Fitting a nanobody to the pyocin activator PrtN

A methionine lies near the end of the first helix of PrtN, the pyocin activator protein of Pseudomonadota, followed by a tyrosine and an aspartate. This surface was the target for a 115-residue nanobody. All structures and binding changes described here were computed, and none was measured at the bench.

Target sequence: MNTPFLLIAMYDARAVIPIEWVARDFFSHLTAEKLVRKISAGDIALPLVRIEDSARCAKGVALLDLAAYIDRRVEAARKECQQLTGQG

Starting nanobody: QVQLVESGGGLVQAGGSLRLSCAASGFTSPILIMAWYRQAPGKEREWVAAIFAASGRTKYADSVKGRFTISRDNAKNTVYLQMNSLKPEDTAVYYCYVLSDGGYWGQGTQVTVSA

Predicted complex (target, then binder):
Amino acid sequence: MNTPFLLIAMYDARAVIPIEWVARDFFSHLTAEKLVRKISAGDIALPLVRIEDSARCAKGVALLDLAAYIDRRVEAARKECQQLTGQG
Amino acid sequence: QVQLVESGGGLVQAGGSLRLSCAASGFTSPILIMAWYRQAPGKEREWVAAIFAASGRTKYADSVKGRFTISRDNAKNTVYLQMNSLKPEDTAVYYCYVLSDGGYWGQGTQVTVSA
């Protein structure tokens, strides 16, 4: 998959992507606050990174974790499609 | 039976313009990102521009900012690359790339910019 390279290019090689950008670009139906809540609740399997060890600090997602999350979702969709359509 | 069909390449003089198209068909999963890459002779393939399907936000390589514009036709699953103020160093094979339930590449279209 070319996902990490694309994300590096699209986010100017930032190691951690601000949660607001992740919501805007990949979860546009959610506010950043709702995205954080879903991650914390375990509904979205995407590690949340805090810049500091403070509950009020800025939050984000490591670029490589975002890439892996996307790749896992893509692979799960492919597997489900194979199960529904069978093998020809 | 995913297909990516590129068009619009050709020969143009420096300072000129070209518009590339990439028509995407056969996708059963949502498209996440559509992008253009290019590869000049003897060089590695390099990213040129991309558009996020969800937000519509675009990003460009520094070498093409202000000259190239990526856009998407919402109804047709077609991505475009408008290339203005072309330079000889823009000469390359241009490839469409689509990220969906996998990564898919077009066949490439040659762009040649003469001095």

Residues are numbered sequentially along each chain, without an antibody numbering scheme. Each mutant was made from the running best and compared with it.

The first mutant, K59D, reversed a charge in the nanobody's CDR2. The starting design had no reliable pose on the target, so Lys59 had no assignable partners. Predicted binding was reduced. The mutant also lacked a reliable pose, leaving no contacts to explain the drop.

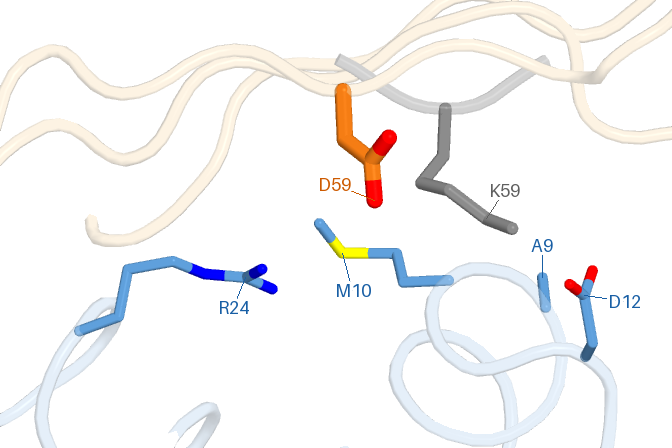
K59D near target Met10, Asp12 and Arg24, with the old side chain gray, the new one orange and target residues blue. The close-ups each come from a single predicted structure, whose polar contacts are dashed; only those that persist from model to model count as bonds in the text.

F52I replaced an aromatic ring in CDR2, its partners likewise unknown, with a branched aliphatic side chain. Predicted binding was essentially unchanged, and the pose remained uncertain.

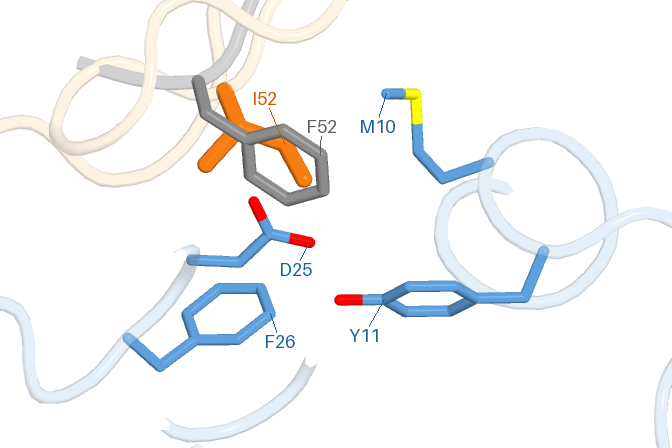
F52I with target Met10, Tyr11, Asp25 and Phe26.

F52L put leucine at the same position. This too left predicted binding about where it had been, with no settled interface to interpret.

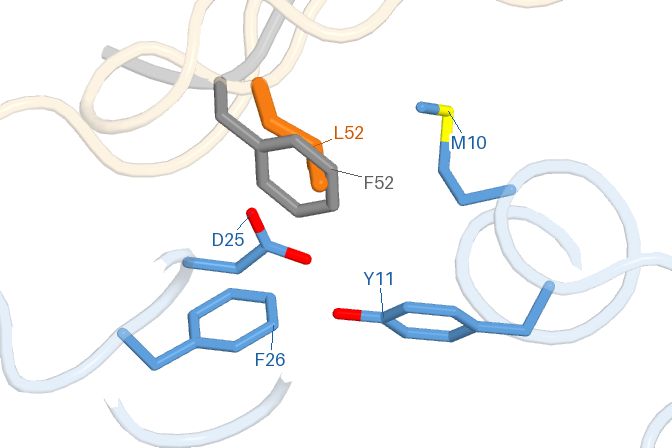
F52L with target Met10, Tyr11, Asp25 and Phe26.

R57Y exchanged a positive CDR2 side chain for a neutral aromatic one. Predicted binding fell, and neither design was placed firmly enough to show why.

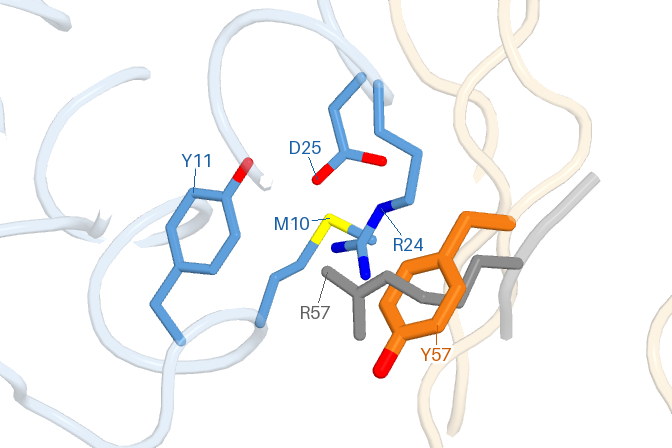
R57Y with target Met10, Tyr11, Arg24 and Asp25.

R57D gave that position a negative charge. The result was reduced predicted binding, again without a trustworthy pose. The starting design thus appeared to prefer arginine to either replacement.

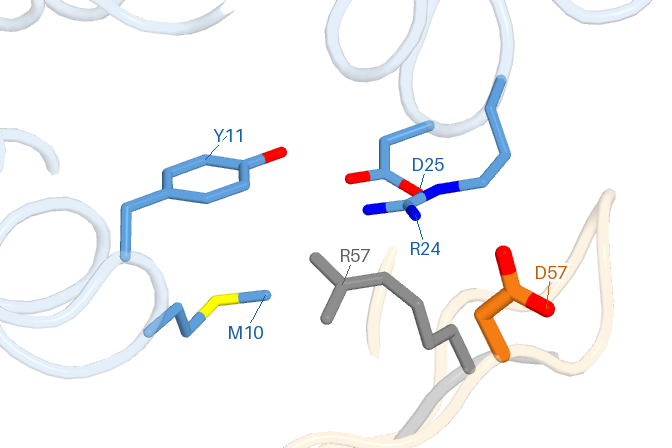
R57D with target Met10, Tyr11, Arg24 and Asp25.

L99F and S100G together enlarged one CDR3 side chain and removed its neighbor's, neither with known partners. The pair reduced predicted binding. No pose emerged, and the effects of the two swaps could not be separated.

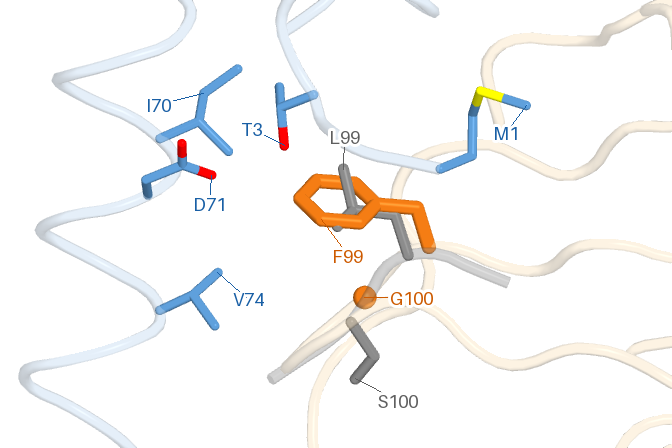
L99F and S100G with target Thr3, Ile70 and Val74.

Y104R replaced the tyrosine at the end of CDR3, whose contacts were also undefined. Predicted binding improved greatly, and this mutant became the running best. The nanobody now took a definite pose, yet Arg104 made no consistent contact with the target. The contacts did not explain the gain, which may have come indirectly from the loop's shape or charge.

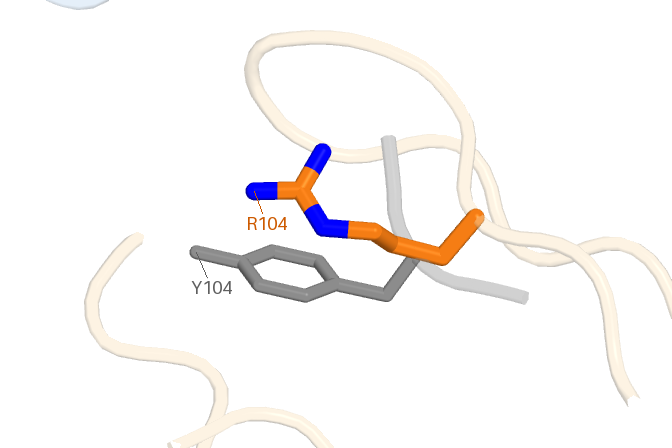
Y104R, with no target residue near enough to be drawn.

F52L was next made in the Arg104 background, where Phe52 rested against target Met10, Tyr11, Asp25 and Phe26. Predicted binding was sharply reduced. The pose became uncertain again, suggesting that in this design the broad ring helped hold CDR2 on a largely hydrophobic patch. A swap that was neutral without a defined interface had become costly with one.

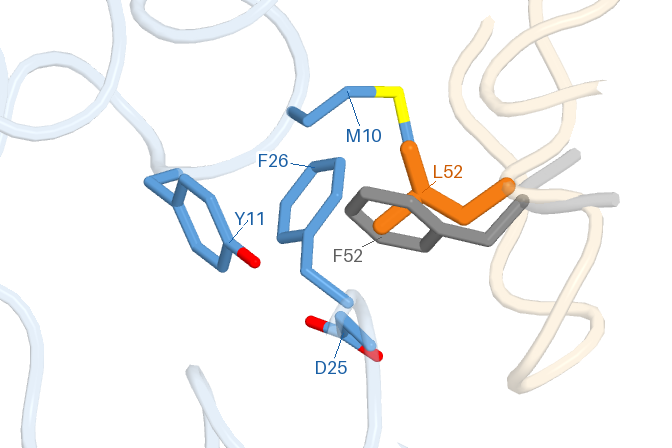
F52L beside target Met10, Tyr11, Asp25 and Phe26.

R57D was also repeated. Nanobody Arg57 now formed a salt bridge with target Asp25 and lay against target Arg24, despite their like charges. There was a large reduction in predicted binding, and no reliable pose remained. Aspartate would remove the repulsion from Arg24, but losing the salt bridge and facing Asp25 with another negative charge probably cost more.

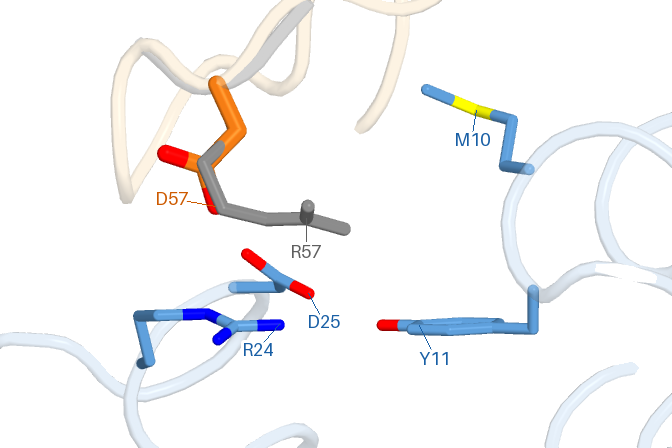
R57D laid onto the earlier design's pose, with target Arg24 and Asp25.

S100G, on its own, removed a CDR3 side chain that only grazed target Ile70. Predicted binding improved, and the swap joined the running best. Gly100 merely brushed target Val74 and Ala77, but its neighbors engaged: Leu99 packed against Val74, and Gly102 formed a backbone-to-backbone hydrogen bond with it. In CDR2, Ser55 came against target Asp25. Glycine's conformational freedom probably let CDR3 settle onto the helix.

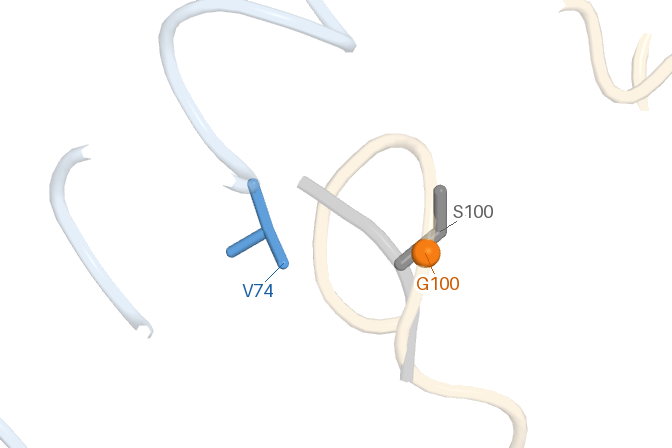
S100G near target Val74, with the old binder laid onto the new pose.

G102S added a side chain to the glycine whose backbone bonded to target Val74. Predicted binding dropped steeply. Ser102 made only glancing contact with target Arg78, and the backbone bond was gone. Leu99 gained target Thr3 but lost Val74, and framework Tyr37 lost a hydrogen bond to target Asn2. The loop's close approach apparently left no room for serine, or required a backbone shape that favors glycine.

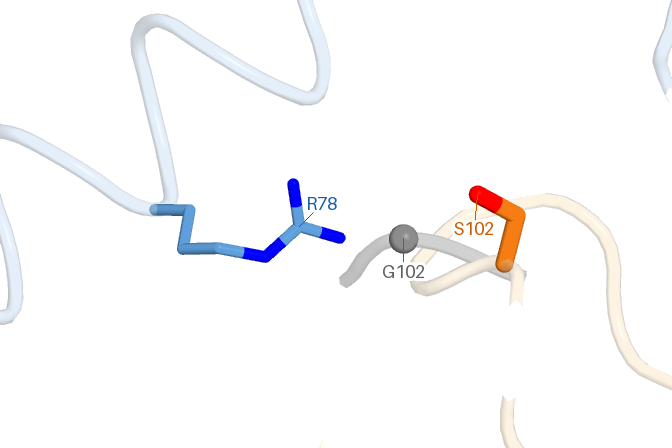
G102S near target Arg78, with the old binder laid onto the new pose.

F52L and T58A were then combined in CDR2. Phe52 still covered target Met10, Tyr11, Asp25 and Phe26, while Thr58 had no consistent partner. Together they improved predicted binding, and both were carried forward. Leu52 kept all of the ring's partners except Tyr11, and Ala58 lightly touched Met10. Arg57 gained a hydrogen bond to the Met10 backbone and framework Trp47 reached target Phe5, although nanobody Ile33 and Ala50 lost their packing on Met10. CDR2 seemed to have reseated. Since both T58A and S100G were absent when F52L was last tried, the difference could not be assigned to one swap.

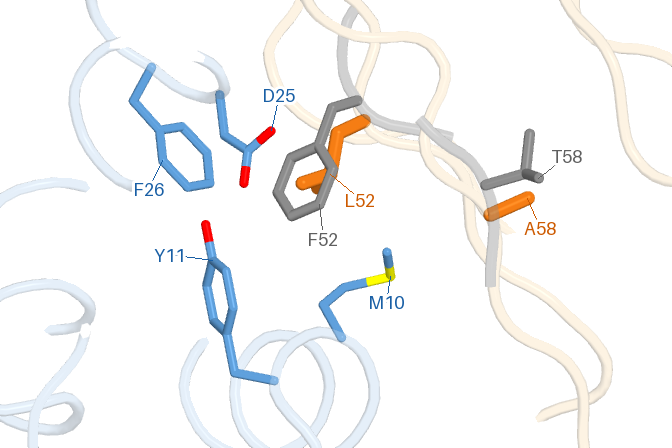
F52L and T58A with target Met10, Tyr11, Asp25 and Phe26.

L52I and D101Q altered two loops at once. Leu52 lay against target Met10, Asp25 and Phe26, and Asp101 in CDR3 against target Ala77. Predicted binding was improved, making this the running best. Ile52 retained only Met10 and Asp25, whereas Gln101 extended along the helix over Ala77, Arg78 and Cys81. The longer, neutral side chain offered a plausible explanation, but neither swap was tested alone in this background.

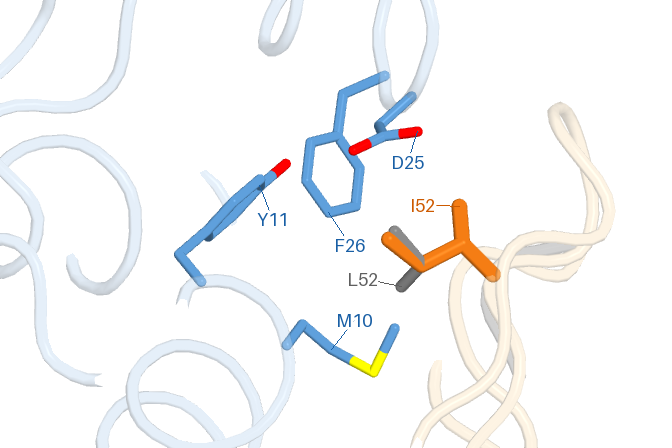
L52I with target Met10, Tyr11, Asp25 and Phe26.

A50I and Q101I introduced two isoleucines. Ala50 in CDR2 had only skimmed target Leu6 and Met10, while Gln101 lay along Ala77, Arg78 and Cys81. Predicted binding was greatly reduced. Ile50 did pack against Leu6 and Met10, and Leu99 gained Leu6, but Ile101 scarcely reached Val74 and Arg78. The Arg57 salt bridge to Asp25 was lost, as was the packing of Trp47 on Phe5 and Leu99 on Val74. Bulk at position 50 may have displaced the nanobody, or the branched residue at 101 may have fitted the helix poorly.

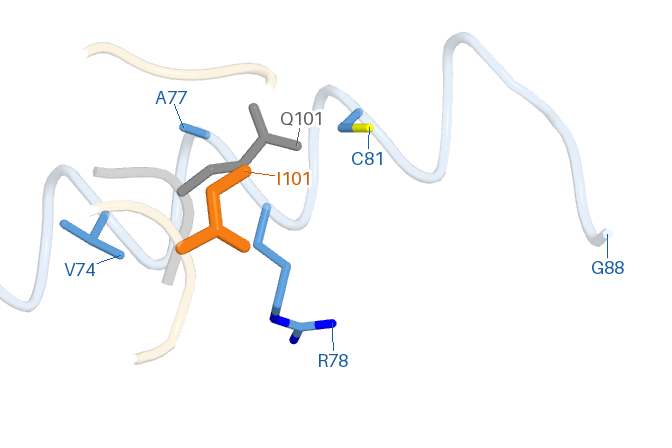
Q101I with target Val74, Ala77, Arg78 and Cys81.

K59Y replaced a lysine that packed against target Met10 and formed a salt bridge with target Asp12. A large fall in predicted binding followed. Tyr59 touched Met10 and Tyr11 and hydrogen bonded to Arg24 and Asp25, while nanobody Ile33, Trp47 and Ala50 gained packing on Met10. However, the salt bridge disappeared, Arg57 lost its hold on Met10, and Trp47 left Phe5. The new contacts apparently could not make up for these losses. As with K59D, removing the positive charge was unfavorable.

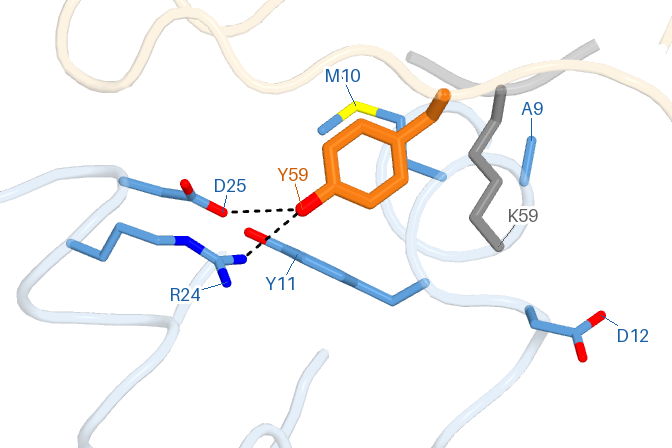
K59Y with target Met10, Tyr11, Asp12, Arg24 and Asp25.

S29D and S55F changed two serines. Ser29 in CDR1 lightly touched target Ala77, and Ser55 in CDR2 lay against target Arg24 and hydrogen bonded to Asp25. The pair reduced predicted binding severely. Asp29 packed against Ala77 but sat near the like charge of target Glu80, and Phe55 kept the Arg24 contact without the hydrogen bond. Either the repulsion or the lost bond could have been responsible.

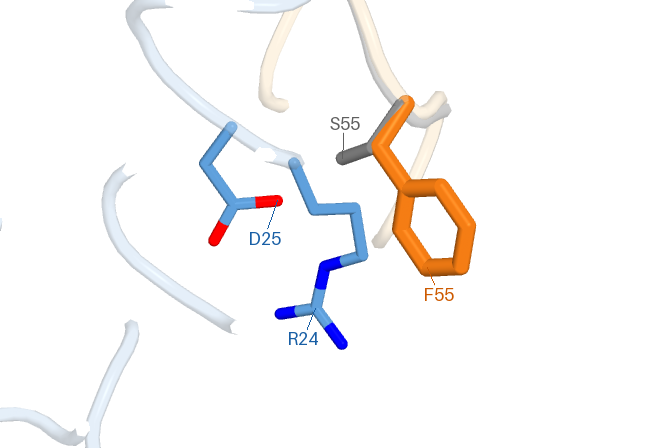
S55F with target Arg24 and Asp25.

The best design overall was the mutant made with L52I and D101Q. It differed from the start by F52I, T58A, S100G, D101Q and Y104R, and had greatly improved predicted binding and a confidently modelled interface. In this complex, Arg104 hydrogen bonded to the backbone of target Gly88.

Final nanobody: QVQLVESGGGLVQAGGSLRLSCAASGFTSPILIMAWYRQAPGKEREWVAAIIAASGRAKYADSVKGRFTISRDNAKNTVYLQMNSLKPEDTAVYYCYVLGQGGRWGQGTQVTVSA

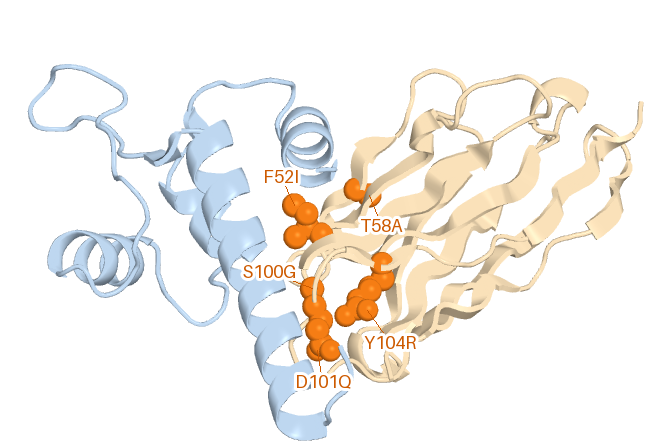
The final complex, with the target pale blue, the nanobody pale orange and side chains that differ from the start as orange spheres.

The predictions favored a binder with hydrophobic side chains over the target's first helix and Phe26, supplied by Leu32, Ile33, Trp47, Ile52 and Tyr97. The best residue at position 52 depended on its surroundings. Around target Met10, they favored long, positive side chains at 57 and 59, paired with Asp25 and Asp12, and a small hydrogen-bonding residue at 55. Along the helix bearing Val74, they favored Leu99, glycines at 100 and 102, and probably glutamine at 101, with arginine at 104. The clearest things to avoid were loss of either salt bridge and a side chain at 102. Bulk at 50 or 55, isoleucine at 101 and an acid at 29 were also suspect, although each was tested only in a pair.